# Tuning an antibody against a YfiR family protein

The target is a YfiR family protein from Salinivirga cyanobacteriivorans, and the binder is an antibody Fv.

Target sequence: MVVKYFVFFIYFTILPGFTCAQVDEMTMKAIFIERFSRFIEWPADRQGDFFRIQVLGDKKLAQKFRKVYKKLEIKNKTVLIHEHEKVYNTDFRPHVVYITEKELISPLLKATEKKPVLVISEVPGGAREGAMINIYKKESTLKFEINERSMYNSNLYVSYRLKKAAQHIVDPVRKKK

Starting antibody: VH: QVQLVQSGAEVKKPGSSVKVSCKASGGTSDNKIFSWVRQAPGQGLEWMGWIDIDYGHPNYAQKFQGRVIITADESSNTAYMELNSLKSEDTAVYYCAKEKIELENPGQVLNFIPDYIWGQGTMVTVSS VL: DIVLTQTPLSLPVSLGDQASISCRSSQSLQSLFDDADLHWYLQKPGQSPKLLIYKASNRHSGVPDRFSGSGSGTDFTLKISRVEAEDLGVYFCSQDYDISPLTFGAGTKLELK

Folding the sequences together gives this model.
Amino acid sequence: MVVKYFVFFIYFTILPGFTCAQVDEMTMKAIFIERFSRFIEWPADRQGDFFRIQVLGDKKLAQKFRKVYKKLEIKNKTVLIHEHEKVYNTDFRPHVVYITEKELISPLLKATEKKPVLVISEVPGGAREGAMINIYKKESTLKFEINERSMYNSNLYVSYRLKKAAQHIVDPVRKKK
Amino acid sequence: QVQLVQSGAEVKKPGSSVKVSCKASGGTSDNKIFSWVRQAPGQGLEWMGWIDIDYGHPNYAQKFQGRVIITADESSNTAYMELNSLKSEDTAVYYCAKEKIELENPGQVLNFIPDYIWGQGTMVTVSS
Amino acid sequence: DIVLTQTPLSLPVSLGDQASISCRSSQSLQSLFDDADLHWYLQKPGQSPKLLIYKASNRHSGVPDRFSGSGSGTDFTLKISRVEAEDLGVYFCSQDYDISPLTFGAGTKLELK
């Protein structure tokens, strides 16, 4: 339903004269990154003219993300995509690291510990492995789950709206005493 | 049925401060965000800021930065708004509000319906 | 902060008139492949604001179909096809585009001539 609604609206408003076409799955994943960013605040030392996404281990997905964001922004910033490495790139200083291979999760989490980096996985059990957000497919639709402990331990602010929208909360954080 | 109950009306002199409380009660609420909005007589709504009581870190509208302090007490589910250096133009009804957090398609789309629960308002009169 | 500019600030009408209210944002409120994050509220005297239209054009539950919203990007319009007495009050546009502070337009007072 959501995918068909988006495709109909976009083709009707942006590309007049074209028939409605369903948005492909990779484009929907790109859309999710922009939507998640609406509910997340990065600290002041990560503010600048660019929103930086590193994609680990998936050249095809990275090229799709680059195509989607060529003319579109995240948080009013130009989006830069980096995809040539399977490890966190300290020189690129990404806001988001997107990972599609389970074996890369543990090294990534170690490399990004306490850094203000949103770790998004697309791996079965990725949130249980510690990814802050895990995107998965259920009944032909994309859904997501979050690891609240991982988000709490990051240097990011995460809005309650994002937590409420998640299909499942992994490692929930107990409220203070 | 979450309800927001605010502290009572206040009359203040210019240069002083006011602190308004807002207590959430009467139900289970997952939403930990308290928002503050004011409305001067015959004027529009002005968003002042908000606080997520789980984080304790407020966010302020630029107009009020430096004069407003928003705090919270998680144990009592109460938020506070303090406005300093009061002027006659600060005469207004001060509201707290909480979003109901309604989703159109849970688990698929981050499409929120921005419906709010409002406190009863607190009249603050600043007279010289 | 995102600034919302409403026009007109006062809109005198007769019952049965069509009414139109504009809201302009200092930056785009458009989401990728979705409606803009611009909303409309009505505040009647002595009451708290009530949601009318969310995401530019979606009527909230219980809102009569004489209310319609339109627009995208930075320019938005609320229309009332046939004003009724219960429609009198102050109309606000509002945005929640980001977790930054939410903002409101200054309001448009819909009142009898």
């Amino acid at each position: 339903m959501v995918v068909k609604y988006f495709v109909f609206f976009i083709y009707f408003t942006i590309l007049p004269g074209f028939t409605c076409a369903q948005v492909d799955e990779m484009t929907m994943k790109a859309i999710f990154i922009e939507r998640f960013s609406r509910f997340i605040e990065w600290p002041a030392d990560r503010q600048g003219d660019f929103f930086r996404i590193q994609v680990l281990g998936d050249k095809k997905l990275a090229q799709k993300f680059r195509k989607v964001y060529k003319k579109l922004e995240i948080k009013n910033k130009t989006v830069l995509i980096h995809e040539h490495e399977k490890v966190y790139n300290t020189d690129f200083r990404p806001h988001v690291v997107y990972i599609t291979e389970k074996e890369l999760i543990s090294p990534l989490l170690k490399a990004t510990e306490k850094k203000p980096v949103l770790v998004i996985s697309e791996v079965p059990g990725g949130a249980r492995e510690g990814a802050m957000i895990n995107i998965y497919k259920k009944e032909s639709t994309l859904k997501f789950e979050i690891n609240e402990r991982s988000m709490y331990n990051s240097n990011l602010y995460v809005s309650y709206r994002l937590k409420k929208a998640a299909q499942h909360i992994v490692d929930p954080v107990r409220k203070k005493k | 049925q979450v309800q927001l109950v605010q502290s009572g009306a206040e009359v203040k002199k210019p240069g002083s401060s006011v602190k308004v409380s807002c207590k959430a009660s009467g139900g289970t609420s997952d939403n930990k965000i308290f928002s503050w909005v004011r409305q001067a007589p015959g004027q529009g709504l002005e968003w002042m800021g908000w606080i997520d009581i789980d984080y304790g870190h407020p966010n302020y509208a630029q107009k009020f930065q430096g004069r407003v302090i928003i705090t919270a007490d998680e144990s009592s589910n109460t938020a506070y708004m303090e406005l300093n250096s009061l002027k006659s133009e600060d005469t207004a009804v001060y509201y707290c509000a909480k979003e109901k957090i309604e989703l159109e398609n849970p688990g698929q789309v981050l499409n929120f319906i921005p419906d709010y629960i409002w406190g009863q308002g607190t009249m603050v009169t600043v007279s010289s | 902060d995102i600034v919302l500019t409403q026009t007109p600030l006062s809109l005198p009408v007769s019952l049965g008139d069509q009414a139109s209210i504009s809201c302009r944002s200092s930056q785009s409120l458009q989401s990728l492949f979705d409606d803009a994050d611009l909303h409309w509220y009505l505040q009647k005297p002595g009451q708290s604001p009530k949601l009318l239209i969310y995401k530019a054009s979606n009527r909230h539950s219980g809102v009569p179909d004489r209310f319609s919203g339109s627009g995208s990007g930075t320019d938005f319009t609320l229309k009332i096809s046939r004003v009724e007495a219960e429609d009198l009050g102050v109309y606000f546009c509002s945005q929640d585009y980001d977790i930054s502070p939410l903002t409101f337009g200054a309001g448009t007072k819909l009142e009898l001539k």

The site is largely helical and rich in positive charge. The starting light chain faces target R35 and R38, while the heavy chain covers target Y157 through A165. Numbering runs sequentially along each chain, and residues without a heavy-chain or light-chain label belong to the target.

All structures and binding effects here are predictions from modelled interfaces, not measurements. Each mutant is compared with the incumbent, the best design so far, and its replacements carry forward only if it wins.

## 1. Light-chain Y97R

Light-chain Y97, in CDR-L3, packs against R38 and hydrogen-bonds to its backbone. The replacement is predicted to weaken binding.

The arginine gains a hydrogen bond to N76 but puts positive charge beside R38, and neighbouring light-chain D96 loses its salt bridge to R161. Trading packing for repulsion is the likely problem.

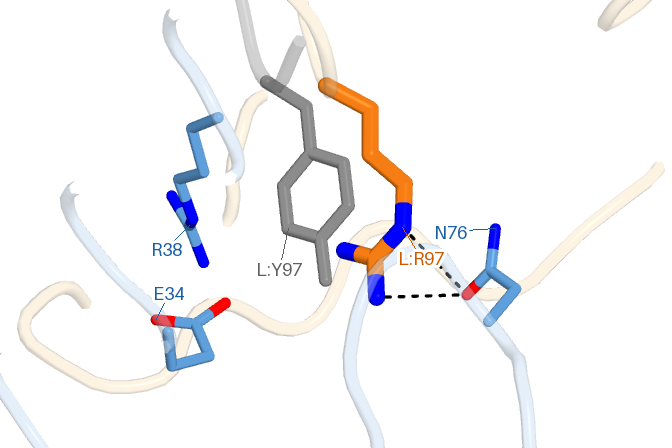
Light-chain Y97R near E34, R38 and N76, with the old side chain gray, the new one orange and target residues blue. Throughout, dashed lines are the polar contacts of just the one model drawn; the text counts only contacts that most of the models share.

## 2. Heavy-chain V109P and L110F, light-chain S31G

In CDR-H3, heavy-chain V109 grazes V2 and R35, and heavy-chain L110 rests on R35, F39 and L162. Light-chain S31 hydrogen-bonds to R38. Predicted binding increases, making this mutant the incumbent.

The proline packs against F32, R35, F36 and F144, with a backbone hydrogen bond to R35. The phenylalanine meets I31, F32 and R35, while the glycine gives up the serine's bond. A stiffer loop and a larger side chain plausibly suit this aromatic patch, though the credit cannot be divided here.

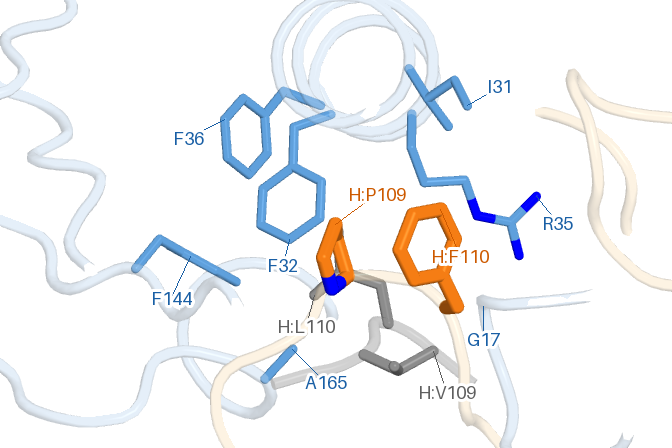
Heavy-chain V109P and L110F near I31, F32, R35, F36 and F144, with the old binder overlaid on the new pose.

## 3. Heavy-chain N111D

Heavy-chain N111, in CDR-H3, has no lasting contact with the target. The model marks this mutant as probably a worse binder.

The aspartate finds no partner either. The pose shifts, bringing heavy-chain F110 onto F36, F39 and F144 but breaking the salt bridge from heavy-chain D30 to K164. The cost seems indirect, perhaps through loop shape.

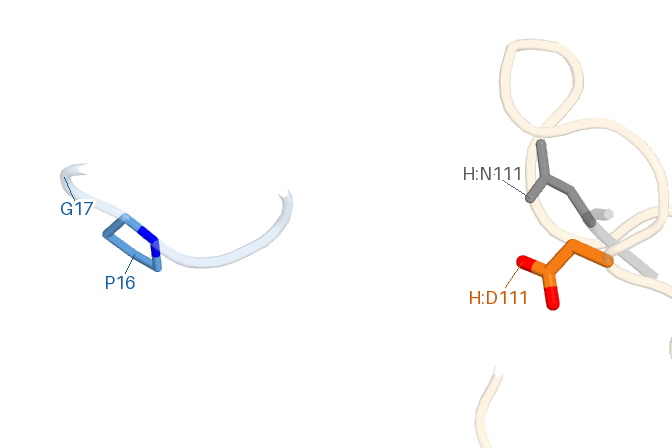
Heavy-chain N111D near P16 and G17.

## 4. Heavy-chain E99V and L103I

Within CDR-H3, heavy-chain E99 forms a salt bridge with R161, and heavy-chain L103 lies against K164 and A165. With these replacements, predicted binding suffers.

The valine only brushes Y160, the isoleucine keeps K164 alone, and heavy-chain I101 slips off Y160 and K164. Losing the charge pair is a likely cause, although neither replacement is tested separately.

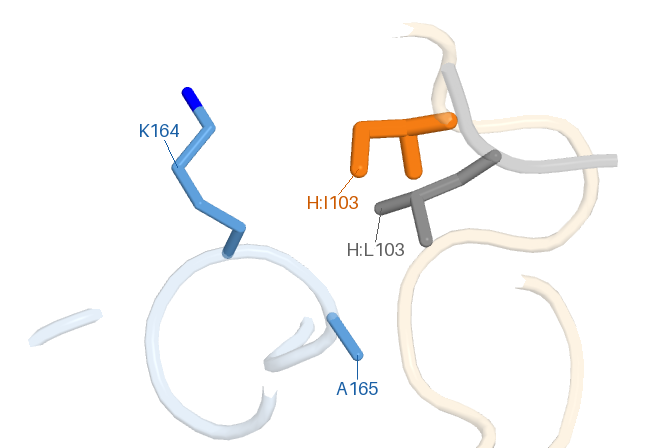
Heavy-chain L103I beside K164 and A165.

## 5. Light-chain Q30L, F33N and D34Y

In CDR-L1, light-chain Q30 skims R38, light-chain F33 packs against I31, and light-chain D34 pairs with R35. Together, the replacements weaken modelled binding.

The leucine stays marginal and the asparagine has no steady contact. The tyrosine packs against I31 and R35 and hydrogen-bonds to E34, which apparently cannot repay the lost salt bridge and phenylalanine packing.

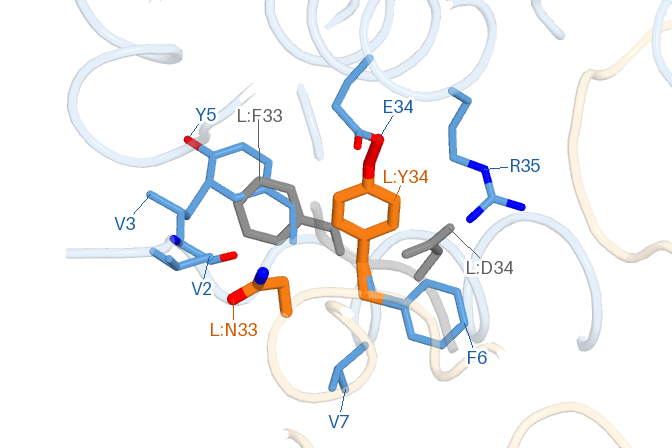
Light-chain F33N and D34Y near V2, F6, E34 and R35, with the old binder overlaid on the new pose.

## 6. Heavy-chain D54Y and G107P

Heavy-chain D54, in CDR-H2, has no steady partner. Heavy-chain G107, in CDR-H3, makes backbone-to-backbone hydrogen bonds with F144 and A165. The predicted change in binding is a decrease.

The tyrosine reaches E148 and V173, but the proline loses the glycine's bonds, and heavy-chain W50 and D52 leave Y157. Proline has no backbone NH to donate and restricts the loop's shape, which may contribute.

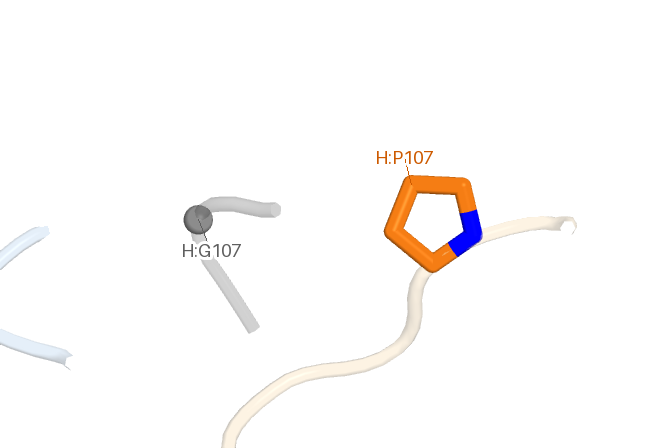
Heavy-chain G107P, with the old binder overlaid on the new pose and no target residue close enough to draw.

## 7. Light-chain L32R

Light-chain L32, in CDR-L1, nestles among I31, E34, Y69 and L72. The prediction points to a probably poorer binder.

The arginine only grazes V68, K71 and L72, and the shifted pose breaks the backbone bonds of heavy-chain G107. A long, charged side chain seems ill suited to this mostly hydrophobic niche.

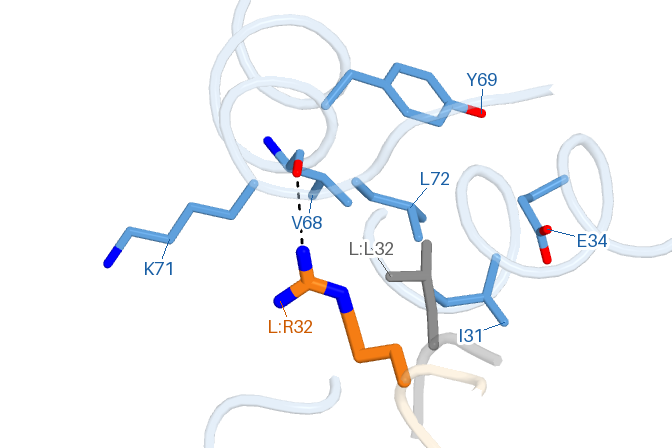
Light-chain L32R among I31, E34, V68, Y69, K71 and L72.

## 8. Heavy-chain N31H

Heavy-chain N31, in CDR-H1, now makes only glancing contact with Y160. With histidine here, predicted binding improves, and the mutant becomes the incumbent.

The histidine packs against Y160, and as the pose adjusts, light-chain Y97 gains a hydrogen bond to R38. A flat ring probably offers the tyrosine a better surface than a small amide does.

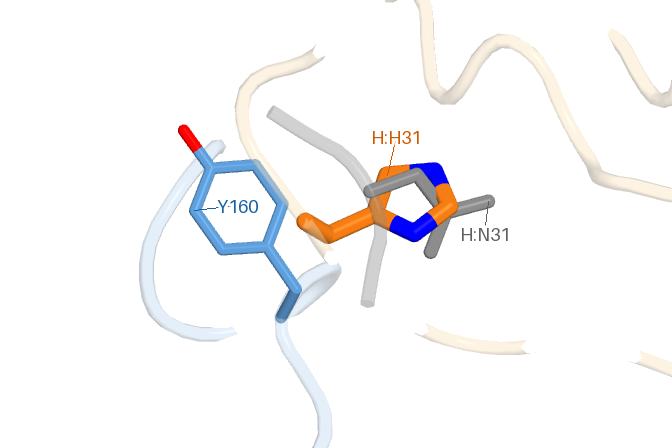
Heavy-chain N31H beside Y160, with the old binder overlaid on the new pose.

## 9. Heavy-chain D54Y, light-chain F33L

Heavy-chain D54 sits at the edge of K175, while light-chain F33 leans on M28 and I31. The pair of replacements is predicted to weaken binding.

The leucine keeps those partners and adds V23. The tyrosine hydrogen-bonds to E148, K163 and the V173 backbone and packs against Y160, but heavy-chain D30 and H31 lose their hold on that ring. Displacement may outweigh the gains. Heavy-chain D54Y has now appeared in two losing mutants, though never alone.

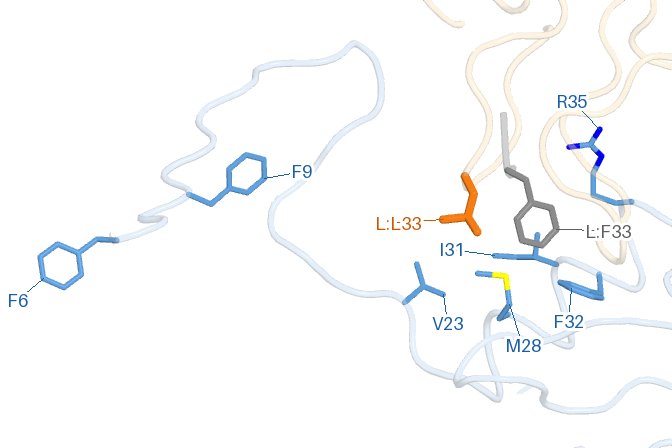
Light-chain F33L near V23, M28, I31, F32 and R35.

## 10. Heavy-chain I53T, light-chain D35P

Neither heavy-chain I53, in CDR-H2, nor light-chain D35, in CDR-L1, touches the target consistently. Computed binding increases, and both replacements join the incumbent.

The new residues make no steady contact either. However, light-chain D34 now packs against R35 and adds a salt bridge to R38, while light-chain Y97 loses its hydrogen bond there. The proline may position its acidic neighbour, but the threonine could also matter.

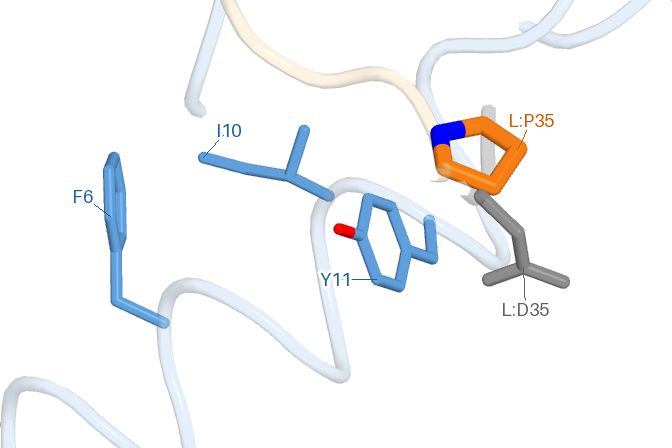
Light-chain D35P near F6, I10 and Y11.

## 11. Heavy-chain H57L

Heavy-chain H57, in CDR-H2, hydrogen-bonds to E41 and packs against Y157. This mutant is modelled as probably a worse binder.

The leucine holds neither contact, and the pose moves. Histidine likely fits because it supplies both a polar group for the glutamate and a ring for the tyrosine.

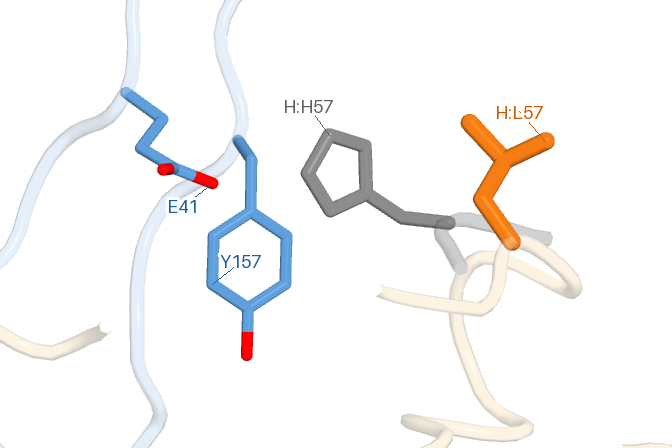
Heavy-chain H57L beside E41 and Y157.

## 12. Heavy-chain P109V

Heavy-chain P109 rests on P16 in the current pose, and this replacement restores the original valine. Predicted binding suffers.

The valine finds M28 and F32, but heavy-chain I101 loses its packing on R161, as does light-chain D34 on R35. This isolated reversal supports the proline, whose value may lie in shaping CDR-H3, since its own partners vary between poses.

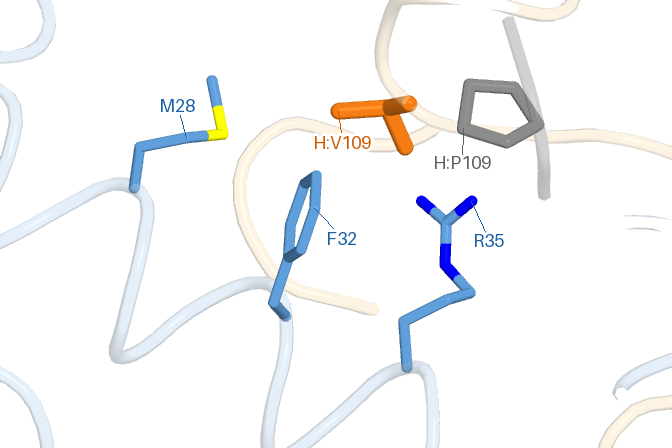
Heavy-chain P109V near M28, F32 and R35, with the old binder overlaid on the new pose.

## 13. Heavy-chain F112Y, light-chain D34G and I99L

Heavy-chain F112, in CDR-H3, packs against F39, R161 and K164. Light-chain D34 bridges R35 and R38. Light-chain I99, in CDR-L3, bonds backbone-to-backbone with R38 and contacts F39, I40, E41, Y157 and S159. The replacements greatly weaken predicted binding.

The glycine forfeits the salt bridges, the tyrosine loses K164, and the leucine loses I40 and S159. Heavy-chain F110 also leaves F36, F39 and F144. The large drop probably reflects losing charge pairing and central packing together.

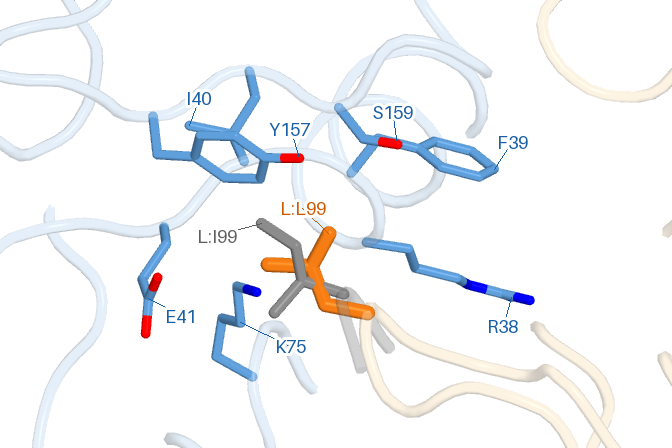
Light-chain I99L among R38, F39, I40, E41, Y157 and S159.

## 14. Heavy-chain Y55M and H57V

In CDR-H2, heavy-chain Y55 and H57 both pack against Y157, and the histidine also hydrogen-bonds to E41. Computed binding decreases.

Both new side chains still touch Y157, and the methionine adds V158. But the E41 bond disappears, and heavy-chain D30 and H31 stop packing on Y160. As with leucine, a nonpolar residue seems unable to do the histidine's job, though the methionine may share the blame.

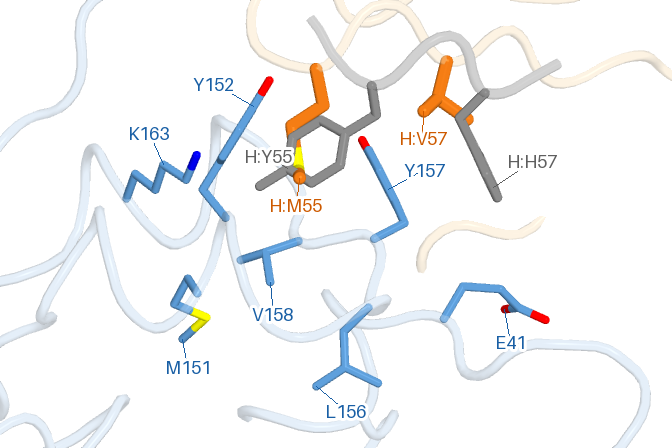
Heavy-chain Y55M and H57V near E41, Y152, Y157 and V158.

## What this target wants

The best design is mutant 10, carrying heavy-chain N31H, I53T, V109P and L110F with light-chain S31G and D35P. It is predicted to bind far better than the starting antibody, with a confidently modelled interface.

Final antibody: VH: QVQLVQSGAEVKKPGSSVKVSCKASGGTSDHKIFSWVRQAPGQGLEWMGWIDTDYGHPNYAQKFQGRVIITADESSNTAYMELNSLKSEDTAVYYCAKEKIELENPGQPFNFIPDYIWGQGTMVTVSS VL: DIVLTQTPLSLPVSLGDQASISCRSSQSLQGLFDPADLHWYLQKPGQSPKLLIYKASNRHSGVPDRFSGSGSGTDFTLKISRVEAEDLGVYFCSQDYDISPLTFGAGTKLELK

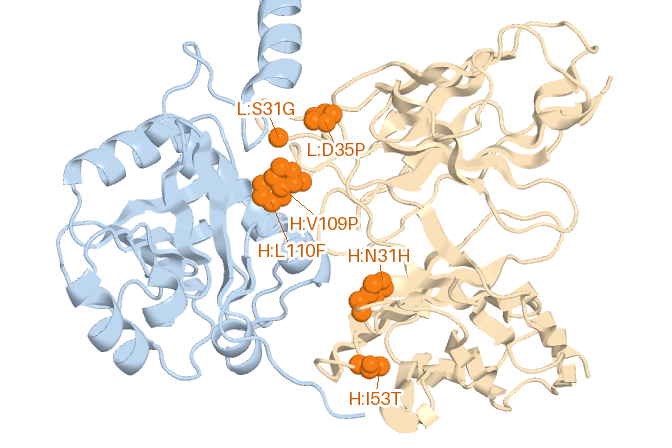
The final complex, with the target pale blue, the binder pale orange and side chains that differ from the start as orange spheres.

The predictions favor acids facing the target's basic residues: light-chain D34 and D37 around R35 and R38, and heavy-chain E99 and light-chain D96 at R161. They favor hydrophobic packing from heavy-chain F110 and F112 and light-chain I99 around F39, and from light-chain L32 between I31 and L72. Rings suit the target's tyrosines, with heavy-chain H31 at Y160 and heavy-chain H57 linking Y157 to E41. Proline is preferred over valine at heavy-chain 109.

They disfavor arginine at light-chain 32 or 97, aspartate at heavy-chain 111, and leucine at heavy-chain 57. Mutants that give up established salt bridges or disturb packing on Y157 and Y160 also tend to fare worse in the models, even when they gain contacts elsewhere.